Interviewer: The target is a bacterial DUF3224 domain-containing protein, or possibly one domain of it: MSTSATGQFDTISWDEHPFGEANGGSKLARATVTNVFRGDIEGRGTLEYLMVYHDDESATFIGLEQVVGRLADREGSFVLQHSGTYRDSVATGTWTVVPGSGTGDLSGLTGEGSFEARHGQPATYTLRLTLD

The starting design is an 84-residue minibinder: QKKNKNSNNYEKLYKIRKQMERTLSQIPSVIRAIEVLEERGKEEGSGLSPEEREKLKKQAIEFLKKLIKQLKELIEEYEEALKQ

In silico complex, binder last:
Amino acid sequence: MSTSATGQFDTISWDEHPFGEANGGSKLARATVTNVFRGDIEGRGTLEYLMVYHDDESATFIGLEQVVGRLADREGSFVLQHSGTYRDSVATGTWTVVPGSGTGDLSGLTGEGSFEARHGQPATYTLRLTLD
Amino acid sequence: QKKNKNSNNYEKLYKIRKQMERTLSQIPSVIRAIEVLEERGKEEGSGLSPEEREKLKKQAIEFLKKLIKQLKELIEEYEEALKQ
């Protein structure tokens, strides 16, 4: 059955490394990120981003995040696929639970959602999730 | 095109300021995460074991130290660039 999960997350590690440059001066970078989740998801996320910076104030990114912890009364892990943009101090993105990535009591988890992170505020998320 | 003797310095100063802003914007998140990891009523029900919570708190504290060090270095770099 489907359910909704909402909450916040905060970043506690961000290691970013450039790896290239595209035509027109766009910069390519990767980042390894650790997040702490609260709300309907409680746990830790380990995230790898790939980013294209168009300038110092805008970027496009994709990533994979393994979340370990609990969703309501279910313990386990799952992988979120990230796709999004950063512009003018706001990051927004969409999440898709990678099918088949769930473990433990989250085996068979699927879903999609979004997040928003504004400078100086907690990042917020909303997911629509389905088990079994 | 033609030489602009202040254009490299302006670009350098701008870049350093943007780096300071990015570094500064990360600090509130780390502090909030530390508060969450220290909440006493959540140890058993948080989806993380006490050992995992302590490890994450140490990681957050180390990241906070790194961000403060980076900000100090950027301020010094900015002061040096102003001398040009």

Where do they meet?

Designer: Two binder helices and their connecting loop lie against target strands and nearby loops. On the first helix, Ser29 and Arg32 meet the target's Asp10. On the second, Leu56, Ala60 and Phe63 surround the target's Ile12. The loop reaches the target's Gly43 and Arg70. Every structure and binding outcome here is computed, not measured.

Interviewer: The first mutant takes the binder's Glu11 to Lys, Gly47 to Ala and Ile68 to Asp. Predicted gain, loss or no change?

Designer: A predicted gain, so it becomes the incumbent. Gly47 only grazes the target's Glu42, Gly69 and Arg70, whereas alanine's methyl group lets it rest against all three. The binder's Lys66 also gains a hydrogen bond to the backbone of target Trp14. Positions 11 and 68 make no lasting contact before or after, so Ala47 is a plausible cause, though it isn't isolated.

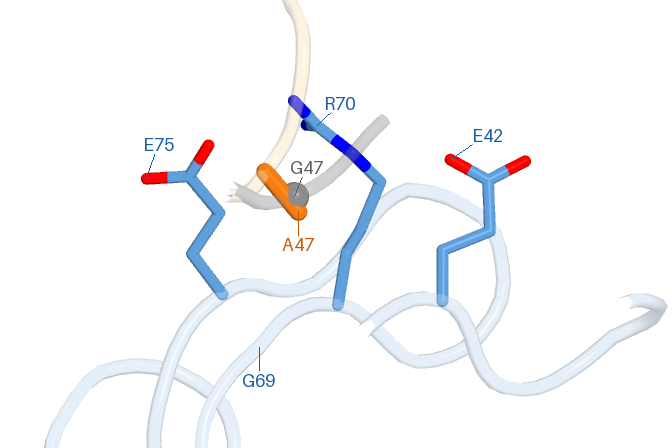
Gly47 to Ala beside target Glu42, Gly69 and Arg70, with the old side chain gray, the new one orange and target residues blue. Each close-up shows one of several predicted models, with close polar atoms joined by dashes; a bond that most other predictions lack is treated as absent in the text.

Interviewer: Does Arg40 to Met, on the first helix, strengthen or weaken the modelled grip?

Designer: It strengthens it, and Met40 is carried forward. Arginine hydrogen-bonds to the backbone of target Phe37, while methionine merely brushes Phe37 and Gly43. The contacts don't explain the gain, though an uncharged side chain may sit more easily near the target's Arg38.

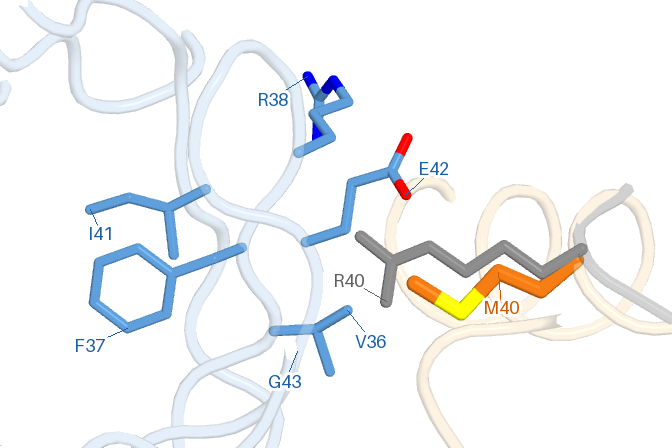
Arg40 to Met near target Phe37, Arg38 and Gly43.

Interviewer: With Arg22 to His, Gln26 to Met and Ala47 to Tyr, would the binder be expected to hold more firmly?

Designer: No, far less firmly. His22 gives up a salt bridge to target Glu16, and Met26 loses a faint touch on target Trp14. Tyr47 reaches further than alanine, adding the target's Val68 and Glu75, but contacts with target Asp10, Val36 and Trp14 disappear elsewhere. The bulky ring may shift the binder, though the three mutations share the blame.

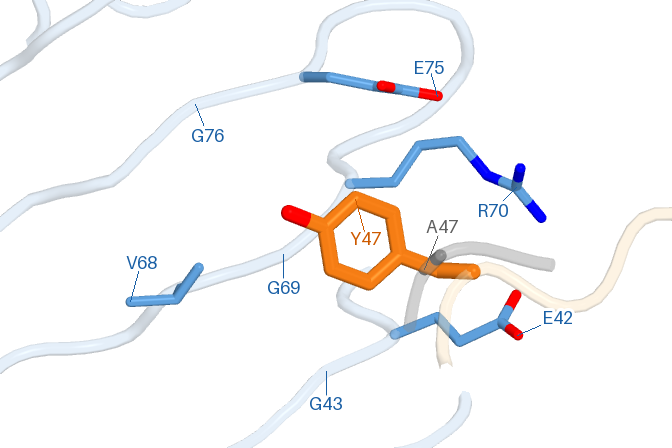
Ala47 to Tyr among target Glu42, Val68, Gly69, Arg70 and Glu75.

Interviewer: Is a mutant with Arg32 to Met, Ala47 to Gln and Phe63 to Met predicted to be the better binder?

Designer: No, far worse, and it has no reliable placement on the target. Methionine cannot reproduce Arg32's salt bridge to target Asp10, and it replaces the Phe63 ring that covers target Ile12, Ser13 and Trp14. Gln47 also enlarges the loop residue. Any of these could matter.

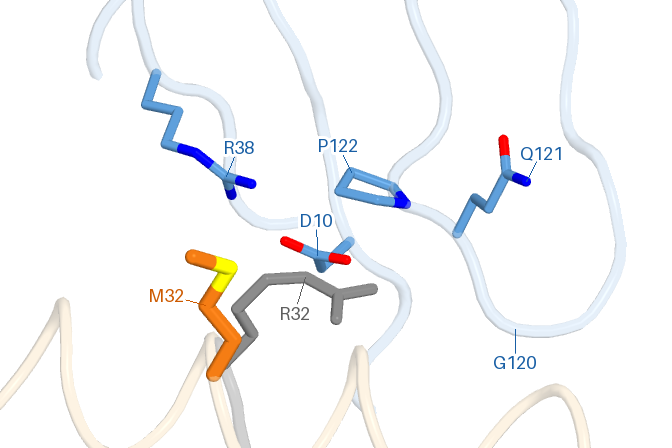
Arg32 to Met, laid onto the earlier design's pose, near target Asp10, Arg38 and Pro122.

Interviewer: Up, down or flat for predicted binding: Arg22 to Lys, Arg32 to His, Glu52 to Asp and Leu56 to Val?

Designer: Far down. His32 hardly reaches target Asp10, losing the salt bridge and the contact with target Pro122. Lys22 trades the target's Glu16 for His119. Asp52 gains a salt bridge to target Arg44 and Val56 keeps leucine's partners, but the binder's Gln59 loses contacts. I suspect the shorter, mostly neutral histidine, without proof.

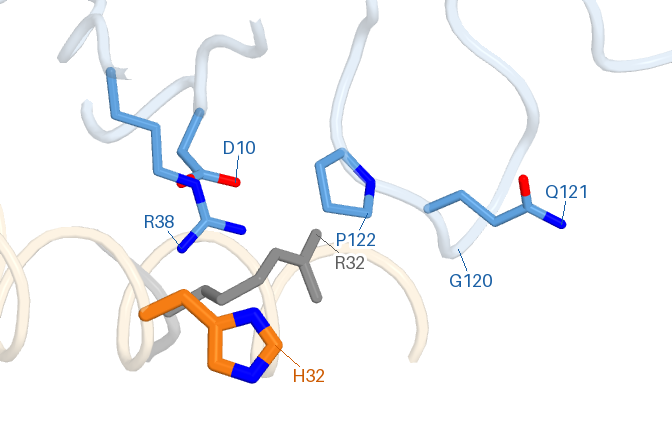
Arg32 to His near target Asp10, Arg38 and Pro122.

Interviewer: What is the forecast for Ser29 to Tyr, Val36 to Trp, Leu48 to Asp and Lys66 to Tyr: gain, loss or no change?

Designer: A large predicted loss, with no dependable binding arrangement. Ser29 normally hydrogen-bonds to target Asp10 and the Thr11 backbone, and the binder's Val36 nestles against the target's Val36 and Arg38. Large rings may not fit either spot. The mutant also removes leucine from target Gly43 and Arg44, and lysine's charge from target Asp15.

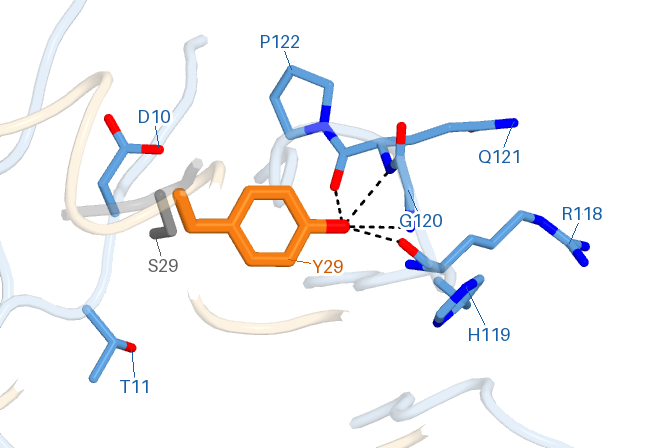
Ser29 to Tyr near target Asp10, Thr11 and Gly120.

Interviewer: Do Glu21 to Thr, Ser29 to Lys and Arg32 to Ile weaken or strengthen the computed hold?

Designer: They weaken it greatly. Position 21 skims target His119 either way. Lys29 abandons serine's hydrogen bonds and lies on target Gly120 and Gln121, while Ile32 can form no salt bridge. Target Asp10 loses both polar partners, which probably explains the drop.

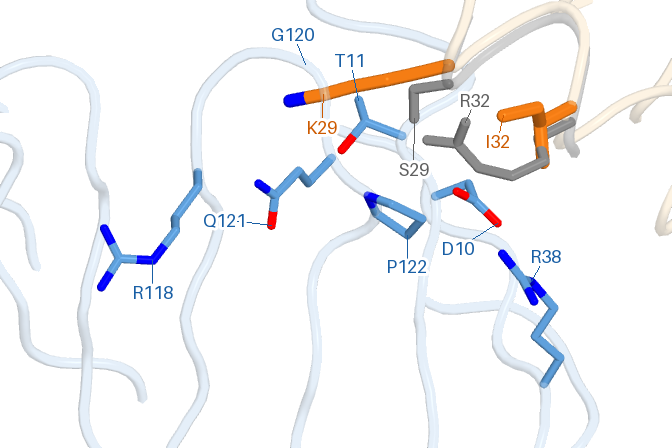
Ser29 to Lys and Arg32 to Ile around target Asp10, Gly120 and Gln121.

Interviewer: Would Lys15 to Arg give a firmer predicted hold?

Designer: No, about as firm as before, so the incumbent stays. This first-helix position keeps its positive charge and swaps a glancing contact with target Glu57 for one with target Asp56.

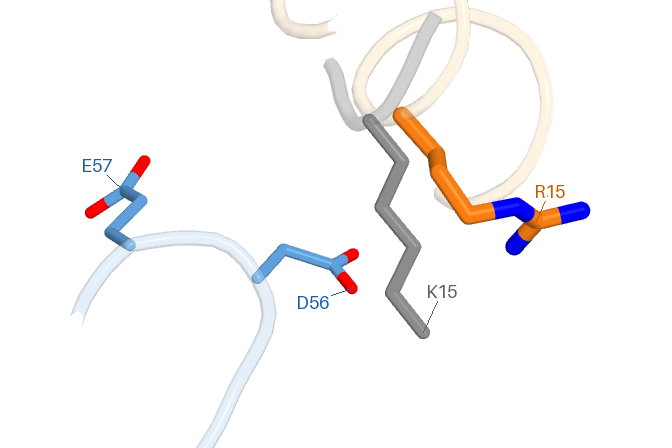
Lys15 to Arg near target Asp56 and Glu57.

Interviewer: Do Tyr14 to His, Lys18 to Arg and Gln59 to Glu make a better predicted binder?

Designer: No, a comparable one, and none is kept. His14 loses tyrosine's contact with target Glu57, which position 18 only grazes in either form. Glu59 preserves glutamine's hydrogen bonds to target Ser13 and Thr34 and adds contact with Ile12. Small gains and losses may cancel.

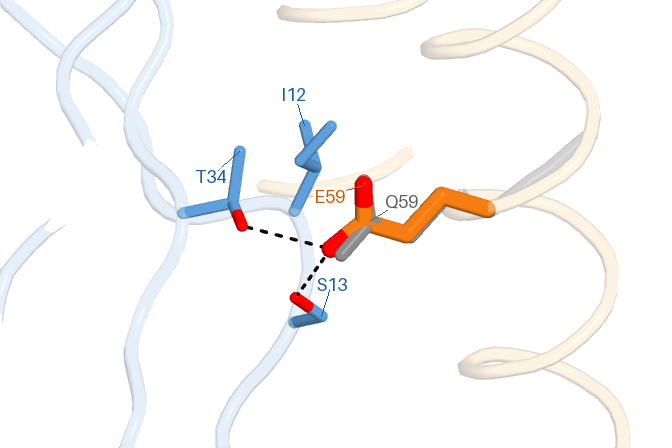
Gln59 to Glu beside target Ile12, Ser13 and Thr34.

Interviewer: Glu43 to Arg, in the binder's loop: is modelled binding up, down or flat?

Designer: Flat, so Glu43 stays. Glutamate has no stable partner, and arginine forms a salt bridge with target Glu42. Such a pair may earn little if water already satisfies both charges.

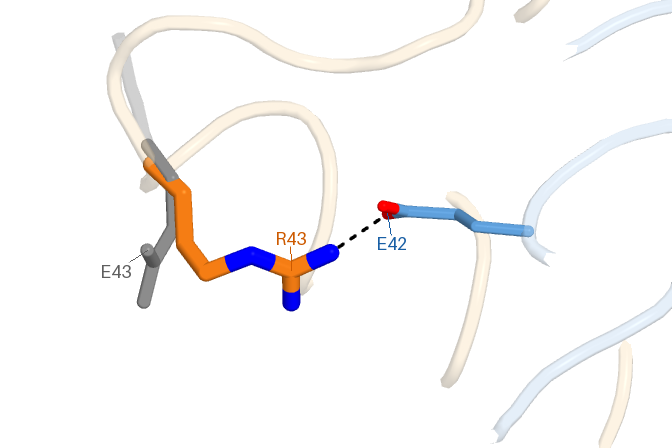
Glu43 to Arg beside target Glu42.

Interviewer: Predicted gain, loss or no change from Leu56 to Glu?

Designer: A large predicted loss. Leucine lies against target Ile12 and Arg44. Glutamate forms a salt bridge with Arg44 but leaves Ile12, and the binder's Gln59 stops packing against target Thr34. This mutation stands alone, so I infer that nonpolar cover for Ile12 is worth more than the charge pair.

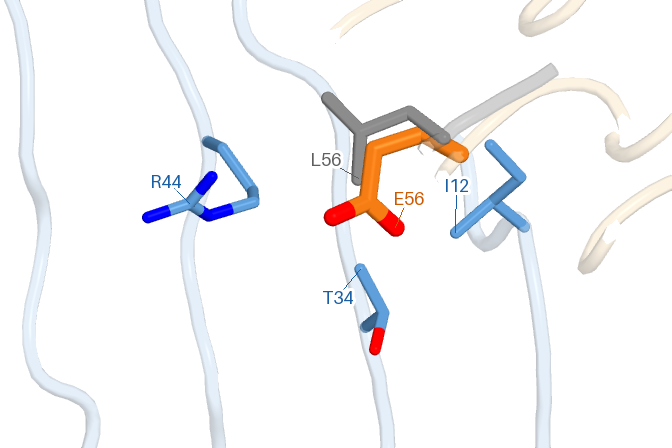
Leu56 to Glu among target Ile12, Thr34 and Arg44.

Interviewer: Is Arg22 to Trp expected to tighten or loosen the grip?

Designer: Neither, and the incumbent stands. The salt bridge to target Glu16 gives way to a ring lying against target Trp14 and His119, while the binder's Glu52 pairs with target Arg44. The Glu16 bridge therefore looks replaceable.

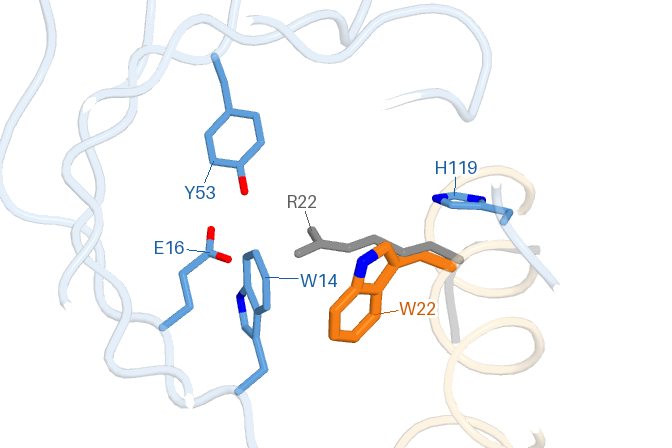
Arg22 to Trp near target Trp14, Glu16 and His119.

Interviewer: Suppose Arg22 to Trp comes with Ser25 to Gly, Val36 to Thr and Gly45 to Asp. Is the modelled hold firmer?

Designer: Yes, firmer, and all four enter the incumbent. Thr36 keeps valine's contact with the target's Val36 and, being similar in shape but bearing a hydroxyl, adds a hydrogen bond to target Arg38. Gly25 eases off target His119, and Asp45 retains the backbone hydrogen bond to target Arg70. The binder's Ala33 now reaches target Ile12, perhaps through closer seating. Trp22 again meets target Trp14 and His119, but was neutral alone, so the gain seems to need something from the other three.

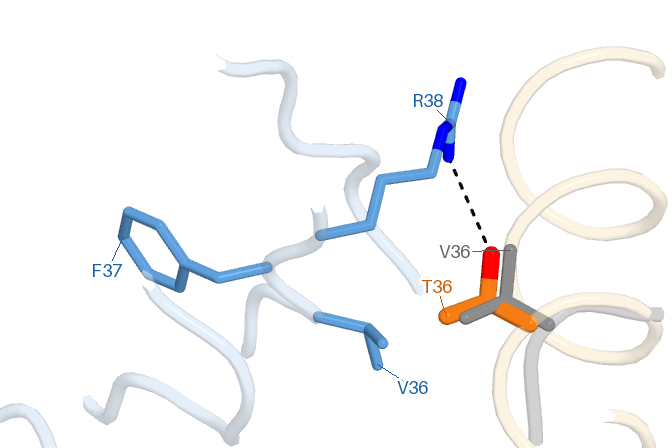
Val36 to Thr facing target Val36, Phe37 and Arg38.

Interviewer: Is the mutant with Met40 to Leu, Leu48 to Lys and Lys66 to Gln predicted to bind better?

Designer: No, much worse. Leu40 rests on target Glu42, as methionine does in this incumbent. Lys48 loses contact with target Arg44, possibly through charge repulsion. Gln66 keeps the hydrogen bond to target Trp14 but forfeits the salt bridge to Asp15. The binder's Thr36 also loses both its partners. The causes can't be separated.

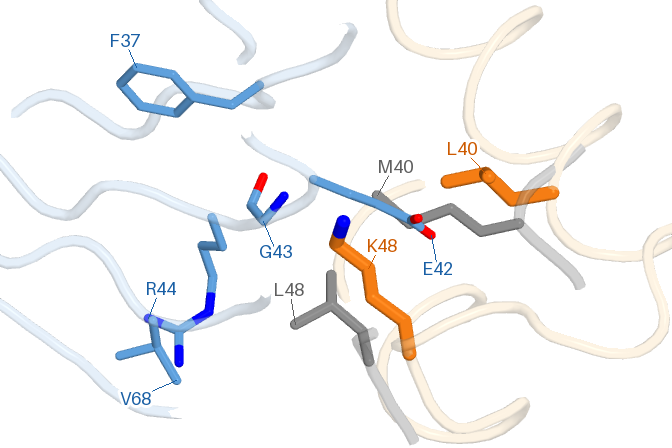
Leu48 to Lys and Met40 to Leu near target Glu42, Gly43 and Arg44.

Interviewer: Up, down or flat in the prediction for Val30 to Ala, Asp45 to Phe and Phe63 to Met?

Designer: Down. Ala30 sheds a faint contact with target Ile12, and Phe45 loses the backbone hydrogen bond to target Arg70. Met63 still covers target Ile12 and Ser13 but misses Trp14. Either of those last two changes could account for it.

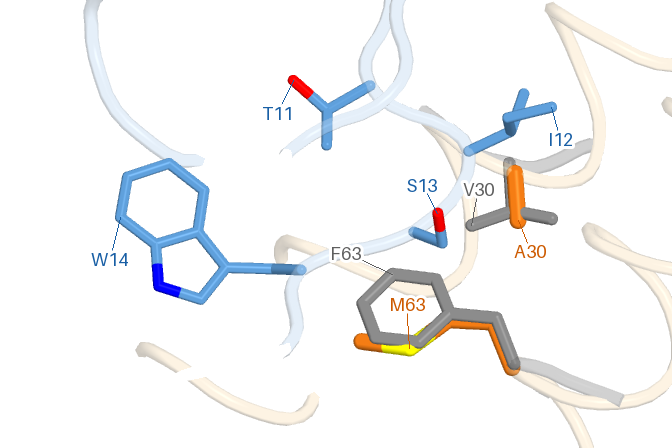
Phe63 to Met and Val30 to Ala along target Thr11, Ile12, Ser13 and Trp14.

Interviewer: And Leu37 to Phe, Asp45 to Ile, Leu48 to Phe and Phe63 to Leu: expected gain, loss or no change?

Designer: A large expected loss. Phe37 adds target Ile12 to leucine's contact with target Val36, and Phe48 keeps the same partners. But Ile45 leans on target Arg70 without the hydrogen bond, and Leu63 reaches only Ile12. The binder's Trp22 also leaves target Trp14. Extra nonpolar bulk apparently doesn't compensate.

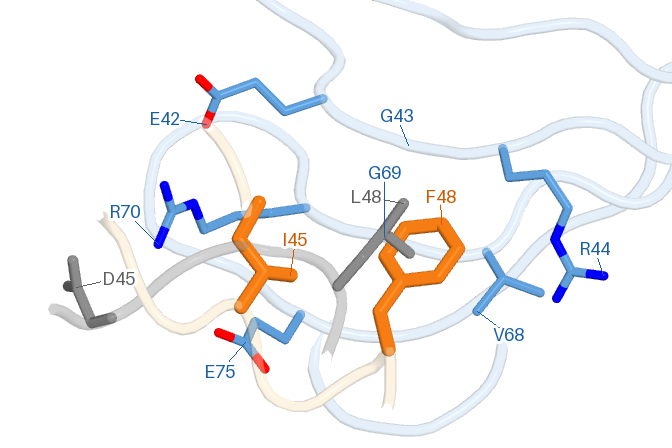
Leu48 to Phe and Asp45 to Ile near target Gly43, Arg44 and Arg70.

Interviewer: Does Gln59 to Glu by itself strengthen or weaken the predicted grip?

Designer: Neither, so Gln59 stays. Glutamate again keeps the hydrogen bonds to target Ser13 and Thr34 and touches Ile12. Those hydroxyl-bearing partners seem content with an amide or a carboxylate.

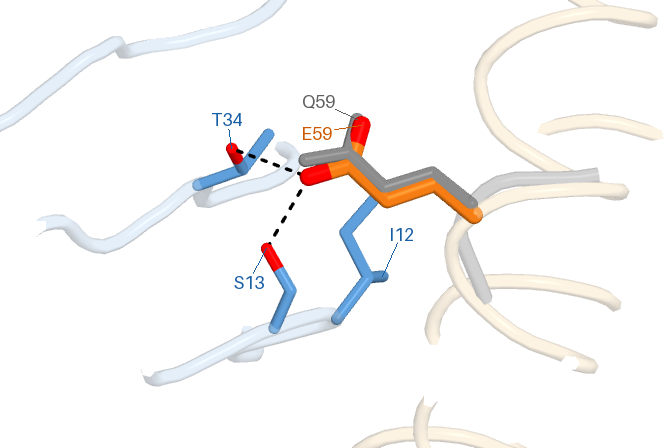
Gln59 to Glu against target Ile12, Ser13 and Thr34.

Interviewer: Which design comes out best?

Designer: The incumbent carrying Lys11, Trp22, Gly25, Thr36, Met40, Asp45, Ala47 and Asp68. It is predicted to bind far better than the start, with a confidently modelled interface.

Its sequence is: QKKNKNSNNYKKLYKIRKQMEWTLGQIPSVIRAIETLEEMGKEEDSALSPEEREKLKKQAIEFLKKLDKQLKELIEEYEEALKQ

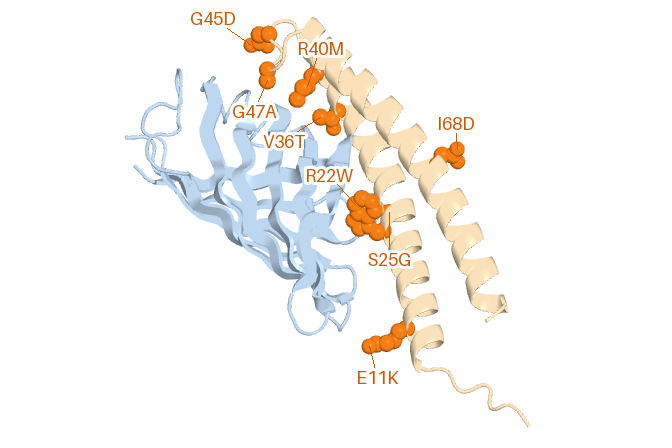
The final complex, with the target pale blue, the binder pale orange and side chains that differ from the start as orange spheres.

Interviewer: What does this target want from a binder?

Designer: The predictions favor nonpolar cover for target Ile12, from the binder's Leu56, Phe63, Ala33 and Ala60, with the Phe63 ring extending to target Trp14. They favor small, polar Ser29 and long, positive Arg32 at target Asp10, Thr36 beside target Arg38, and Lys66 at target Asp15. In the loop they favor small Ala47, nonpolar Leu48 and a backbone hydrogen bond from position 45 to target Arg70. Met40 beats arginine, while position 22 accepts Arg or Trp, and 59 Gln or Glu.

The clearest thing to avoid is trading Leu56's packing for a charge pair. Replacing Arg32 or Phe63, enlarging position 29 or 47, and putting a charge at 48 also go with weaker predicted binding, though always alongside other mutations.